Mutational analysis of a nanobody designed against a galectin

Target, galectin from Sinocyclocheilus rhinocerous: MVCKSFTQSVPFNTPIQGGLQDGMSITVCGRVWPNADALEVNLQYGSDVILHFNPRYEGGSGFVVHNTNQKGVWGEEEREYKTPVPRGQAFALQILVTQESYKVTDTYKHRMPFSWVDHIYVFGKVELNLVAFQYLAVRNIY

Starting nanobody (numbered sequentially, not by an antibody scheme): QVQLQESGGGLVQPGGSLRLSCAASGTTFIILHAGWYRQAPGKERELVASISAGGYKYYAESVEGRFTISRDNVKNTLYLQMNSLKPEDTAMYYCRDFLTDSWGQGTQVTVSS

A model of the two together, with the target as the first chain:
């Protein structure tokens, strides 16, 4: 999938009107620069990081760290040793919200209510092309 | 509303150093996604350095290798260490919290012989 529109400024921060809901998905499209150290896609509740999606690139292939930051304190890292967002390539990342977890490449169980999410934040050496939100109940084709 | 207060500016000779501080006030606010901007007379405000929640740092090309951004989560304070200062670094320096889009009032840095 190739998502091309206008390039957005990074660091990118935008409100999520109405919070997140079960069955909602978030699509992030862009291209990670070949020399990037890391990328952050964060779902925020004020200063808290509800979902920290953090690809890290050390010597090539990369891996993903997931975590939550509550009142300045990081929880326990959950790691996946492959990344859906490889360096130097276009990507289309989807984050699906379910009642139990976020689904990206694997799952990340909710540590804070997803309905509290008020912003999405993107940081890193990345060309950011699209951040889009889908609401199933309004946009479904029958 | 979050209040941000910069300090540490002043007059310094070329080649000198300064350390800017940005303290946040507010009951529950924590600086995580933040940066330093500067505005020279007659120029637009530009991003100088930023730090992410995960601790990743960005620097403008003109200051890379000379400036270091850092954050102290215990003191809830953002810092900018500025070394090897040049006359071109003369500007009003502002801190910004990216999440609340809050700005400090600024601190003047003047580099002159």

All structures and binding effects described here were predicted by computation rather than measured.

The first variant carried A53->S/L99->I and was predicted to bind less readily than the starting design. In CDR2, S53 kept the alanine's contact with target W74 and added hydrogen bonds to target E40 and N42. In CDR3, L99 had lain against target Q44, G46 and H119, whereas the β-branched isoleucine reached only Q44. Either mutation could have been responsible, and the starting design remained the baseline.

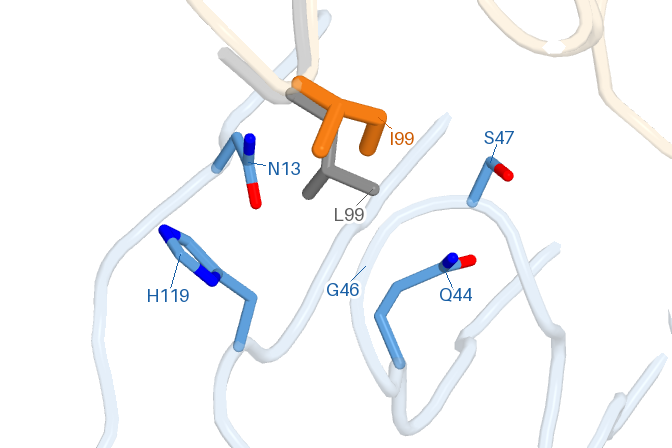
L99->I near target Q44, G46 and H119, with the old side chain gray, the new one orange and target residues blue. Dashes in these pictures mark polar contacts in a single prediction; a bond that most other predictions lack is treated as absent in the text.

When introduced into the baseline, L32->G/Y58->Q had little effect on predicted binding. L32 in CDR1 had only grazed target S47, V49 and N69, and glycine made no lasting contact. In CDR2, Q58 rested on target F123, which the tyrosine had merely brushed. Neither mutation was kept.

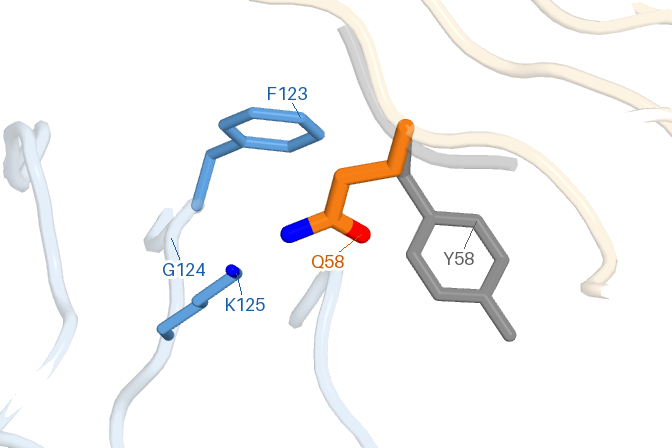
Y58->Q beside target F123, G124 and K125.

With H33->L, the binder was predicted to hold the target more firmly. This CDR1 histidine had hydrogen-bonded to target Q44 and touched Y121; leucine instead settled against target P11, Y121 and F123, a nonpolar patch that probably suited it better. Binder L32 gained contact with target S47, and the A53 backbone bonded to target Y121, although contacts with target K71, W74 and G46 were lost. This variant became the baseline.

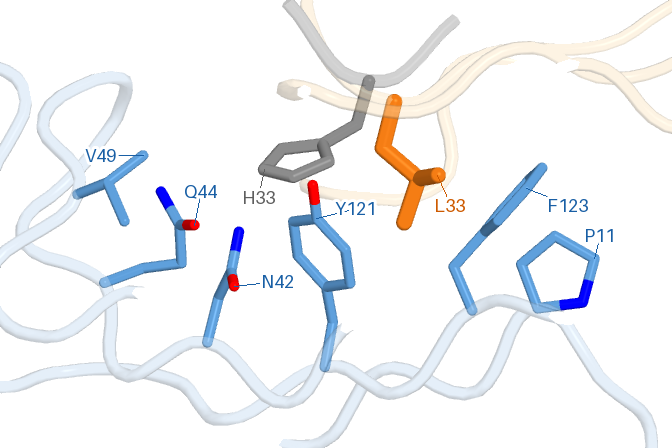
H33->L among target P11, Q44, Y121 and F123.

Carrying S52->H/G54->H, the binder was expected to bind much less readily. In CDR2, S52 and the G54 backbone had both hydrogen-bonded to target E40, with S52 also touching target F123. The variant could not be placed reliably, perhaps because two imidazole rings crowded this closely fitted loop.

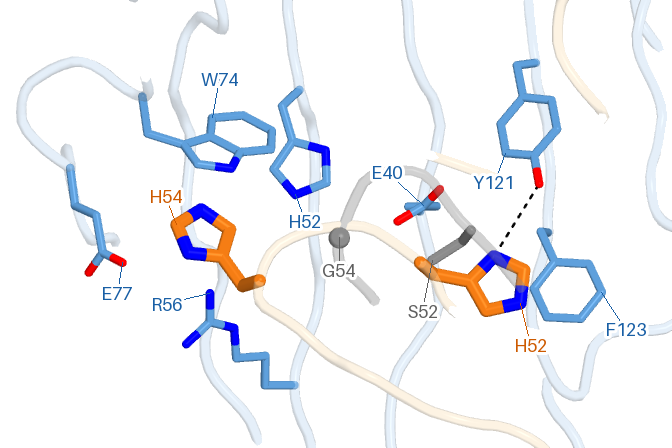
S52->H/G54->H near target E40, W74 and F123.

Introducing L99->F greatly impaired predicted binding. The baseline leucine contacted target Y121, whereas the larger ring lay against target G46, D118 and H119. The binder's A53 backbone switched from target Y121 to E40, and L32 and L33 lost target S47 and P11, respectively, suggesting a disturbance well beyond CDR3.

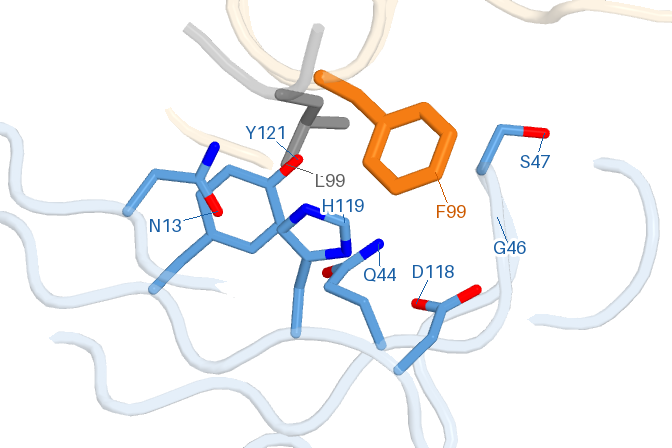
L99->F near target G46, D118, H119 and Y121.

With S50->N/F98->S, the modelled binder held the target less firmly. In CDR2, N50 made fuller contact with target P11 and F123 than serine had. In CDR3, S98 kept the backbone hydrogen bond to target N13 but lost the ring's contact with P11. Binder L33 also left target P11 and F123, and gains at I30 and L99 apparently did not compensate.

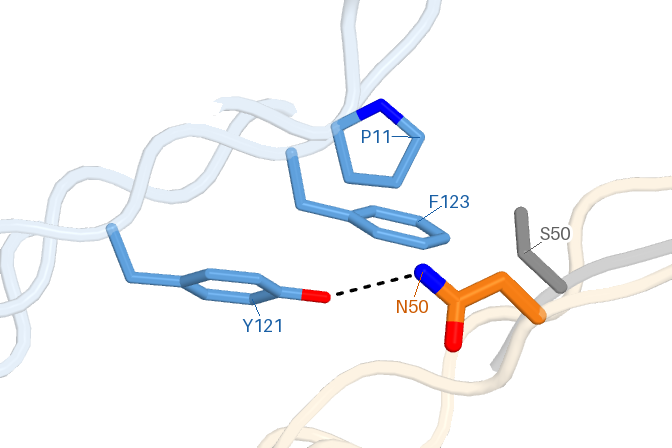
S50->N beside target P11, Y121 and F123.

The S50->G/I51->M variant was predicted to bind far less readily. Both CDR2 positions made only glancing contact before and after, which did little to explain the result. Elsewhere, binder I30 and L32 lost target S47, and L33 lost target P11, so the effect may have been indirect.

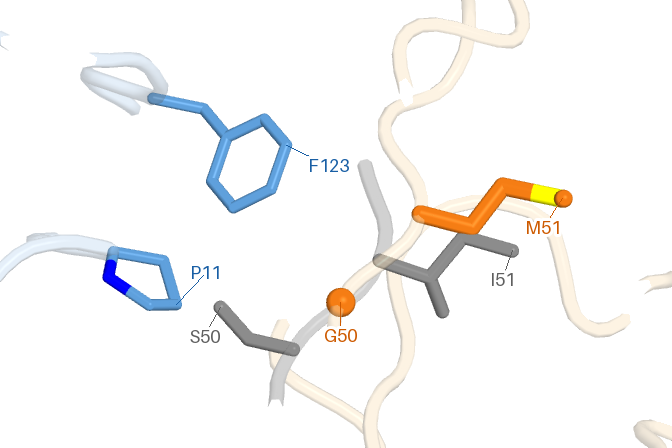
S50->G/I51->M near target P11 and F123.

When introduced alone, S52->L severely impaired computed binding, and no dependable arrangement of the complex emerged. Leucine could not replace the serine's hydrogen bond to target E40 and was probably too large for the space beside target F123.

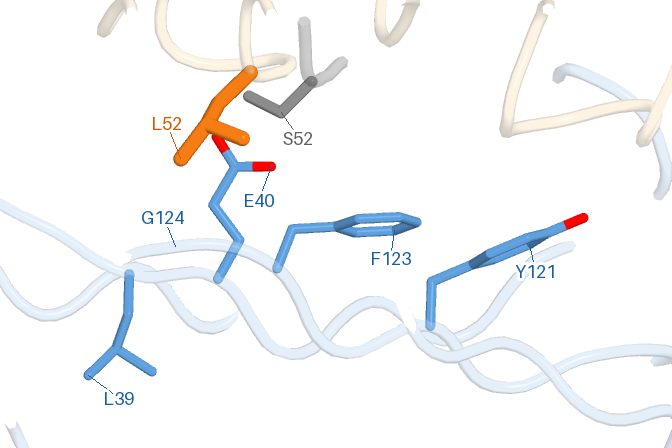
S52->L near target E40, Y121 and F123.

With I30->L/A53->L, the predicted hold on the target was much weaker. CDR1 position 30 lost its backbone hydrogen bond to target S47 and only skimmed K71 and G72. Binder L53 touched target V49 instead of bonding to and resting on Y121, while L33 lost target P11 and F123. Added bulk at 53 may have displaced the binder, but neither mutation was tested alone.

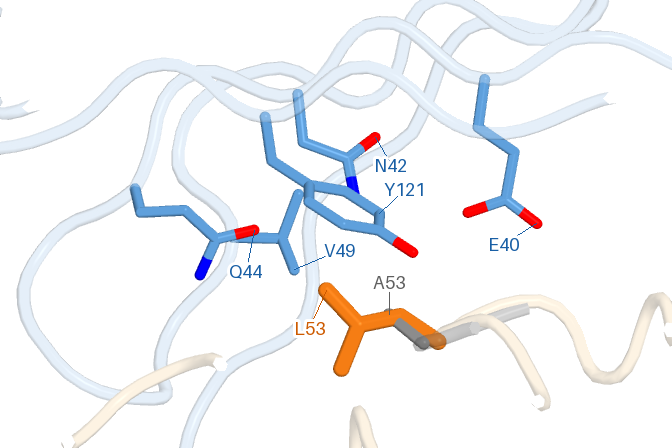
A53->L near target N42, V49 and Y121.

Bearing L33->I/S52->I, the binder was expected to bind much less readily and could not be positioned with confidence. The mutations altered the leucine covering target P11, Y121 and F123 and removed the hydroxyl bonded to target E40. Given the S52->L result, the latter change may have sufficed.

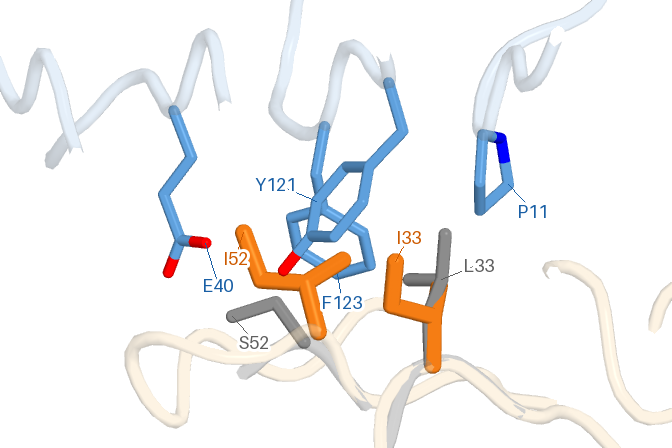
L33->I/S52->I laid onto the baseline pose, near target P11, E40, Y121 and F123.

Introducing S52->F/Y56->L sharply impaired predicted binding and left the binding geometry uncertain. Y56 in CDR2 had contacted target A38, E40 and F123 and hydrogen-bonded to target R56. Its contribution could not be separated from that of another large replacement for S52.

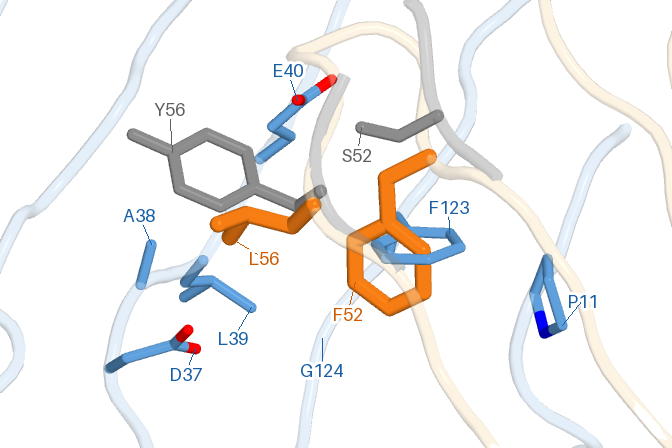
S52->F/Y56->L laid onto the baseline pose, near target A38, E40 and F123.

With L32->F/S50->V, the binder was computed to hold the target far less firmly. L32 had rested on target S47, and S50 had lightly touched target P11 and F123. Both replacements were bulkier, but without a trustworthy model the cause remained unresolved.

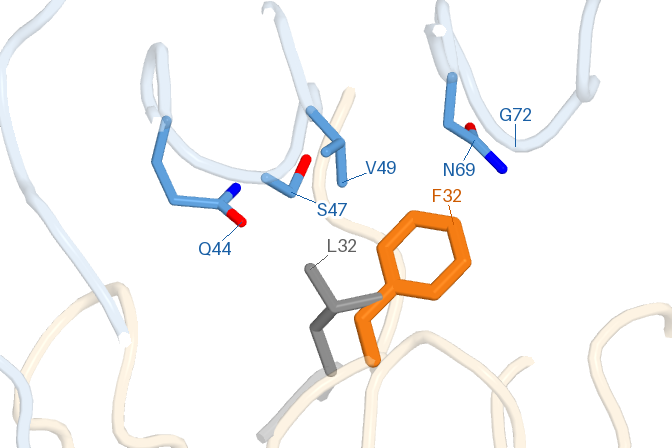
L32->F near target S47, V49 and N69.

The Y58->L/F98->Y variant was predicted to bind more readily. Where Y58 had scarcely reached target F123, leucine lay along F123, G124 and K125. Binder Y98 retained the phenylalanine's contact with target P11 and its backbone bond to N13. The new packing at 58 offered a plausible explanation, although it was not isolated. Both mutations entered the baseline.

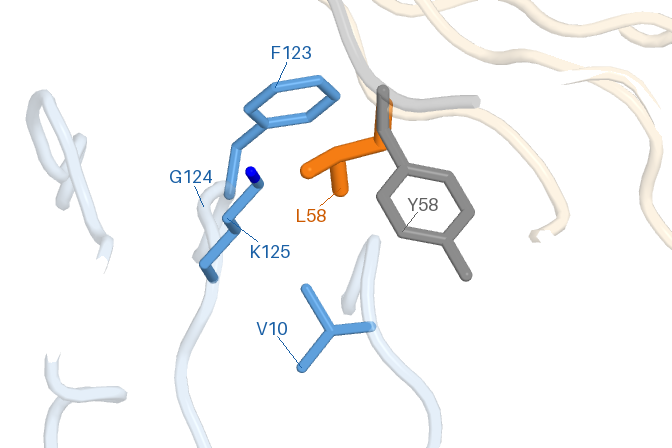
Y58->L beside target V10, F123, G124 and K125.

When introduced into this baseline, L33->H/A53->S strongly impaired modelled binding. The restored histidine touched target Q44 and Y121 but gave up P11 and F123. Binder S53 exchanged the backbone bond to target Y121 for hydrogen bonds to E40 and N42. As in the first variant, extra polar contacts did not come with better predicted binding.

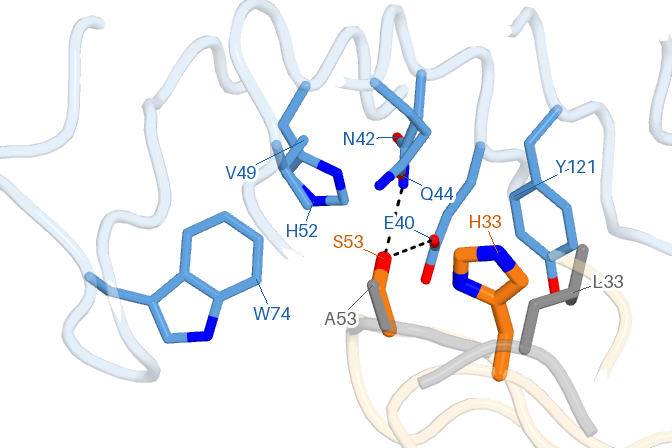
L33->H/A53->S near target E40, N42, Q44 and Y121.

With F29->I/Y56->N, the binder was predicted to hold the target less firmly. CDR1 position 29 remained marginal beside target S47. Y56 had spanned target A38, E40, N54 and F123 and hydrogen-bonded to N54 and R56; the shorter asparagine only bonded to target E40 and touched F123. Binder I30 also lost its bond to target S47.

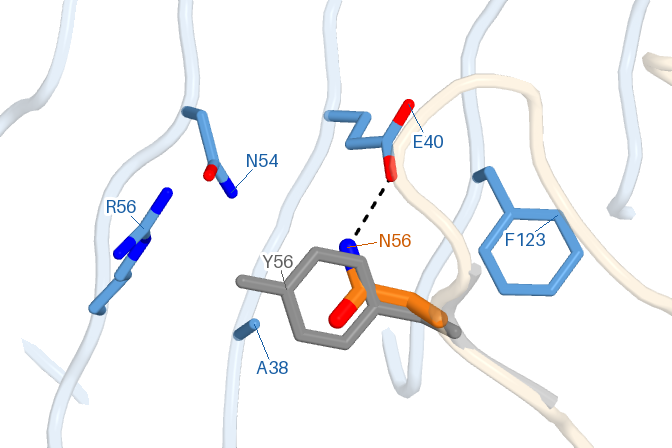
Y56->N among target A38, E40, N54, R56 and F123.

Carrying Y56->F/L99->F, the binder was expected to bind less readily. F56 preserved much of the ring packing but, lacking a hydroxyl, lost the hydrogen bonds to target N54 and R56. Binder position 99 shifted from target Q44 to G46. Because L99->F had been unfavorable alone, the hydroxyl's importance remained uncertain.

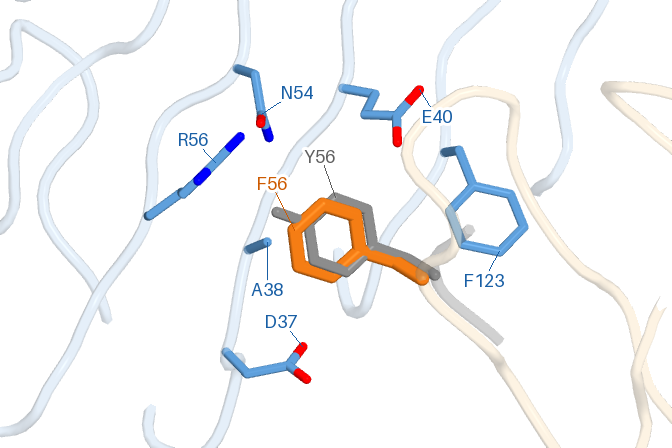
Y56->F among target A38, E40, N54, R56 and F123.

Introducing G54->V impaired predicted binding. Valine kept the backbone bond to target E40 and added packing against target E40, H52 and W74. However, binder L33 and S50 lost target F123, and L32 lost target S47, suggesting that the branched side chain was accommodated at the expense of the wider interface.

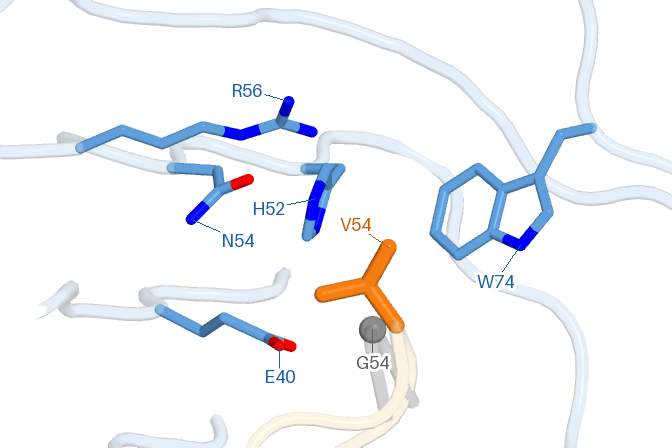
G54->V near target E40, H52 and W74.

With I30->K/G54->A, the modelled binder held the target more firmly. K30 lost the backbone bond to target S47 and only grazed S47, K71 and G72, while A54 retained the backbone bond to target E40. Binder Y56 and L99 lost contact with target E40 and Q44, respectively. The contacts did not explain the gain. Both mutations were kept.

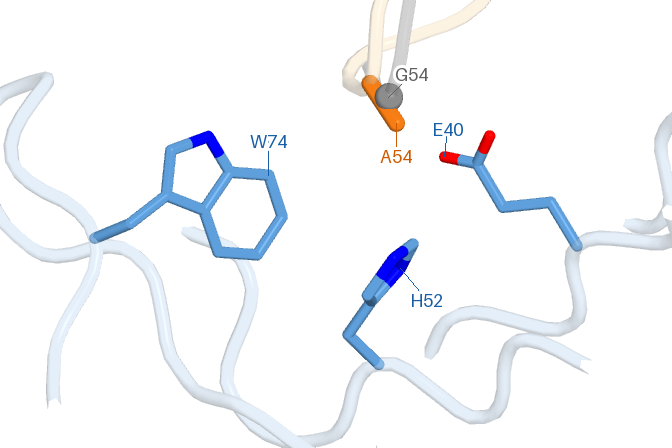
G54->A near target E40, H52 and W74.

The best design overall carried I30->K/H33->L/G54->A/Y58->L/F98->Y. It was predicted to bind far better than the starting nanobody, through a confidently modelled interface.

Final sequence: QVQLQESGGGLVQPGGSLRLSCAASGTTFKILLAGWYRQAPGKERELVASISAAGYKLYAESVEGRFTISRDNVKNTLYLQMNSLKPEDTAMYYCRDYLTDSWGQGTQVTVSS

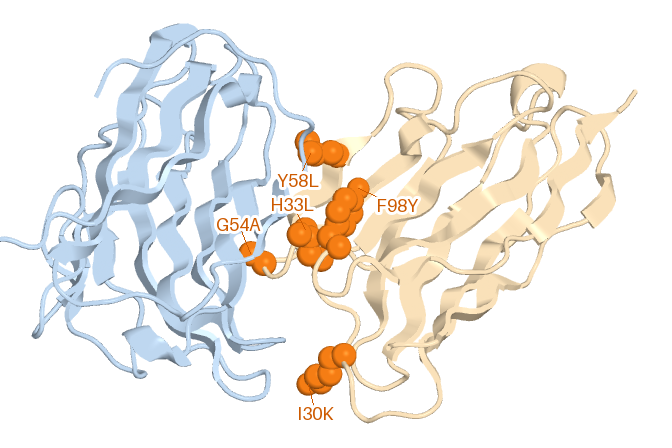
The final complex, with the target pale blue, the binder pale orange and side chains differing from the start as orange spheres.

Overall, the predictions favored nonpolar coverage of target P11, Y121 and F123. Leucine at binder position 33 was the only gain isolated by a single mutation; it was accompanied by leucine at 58 along target F123 to K125 and an aromatic ring at 98 against target P11. The favored polar contacts ran from binder S52 and the backbone of 54 to target E40, from the A53 backbone to target Y121, from Y56 to target N54, and from the backbone of 98 to target N13. The predictions also favored leucine at 32 against target S47 and a compact CDR2, with serine at 50 and 52, alanine at 53, and alanine or glycine at 54. They disfavored large residues at 52, valine at 54 and phenylalanine at 99 and, on the weaker evidence of paired mutations, replacement of S50, A53 or Y56.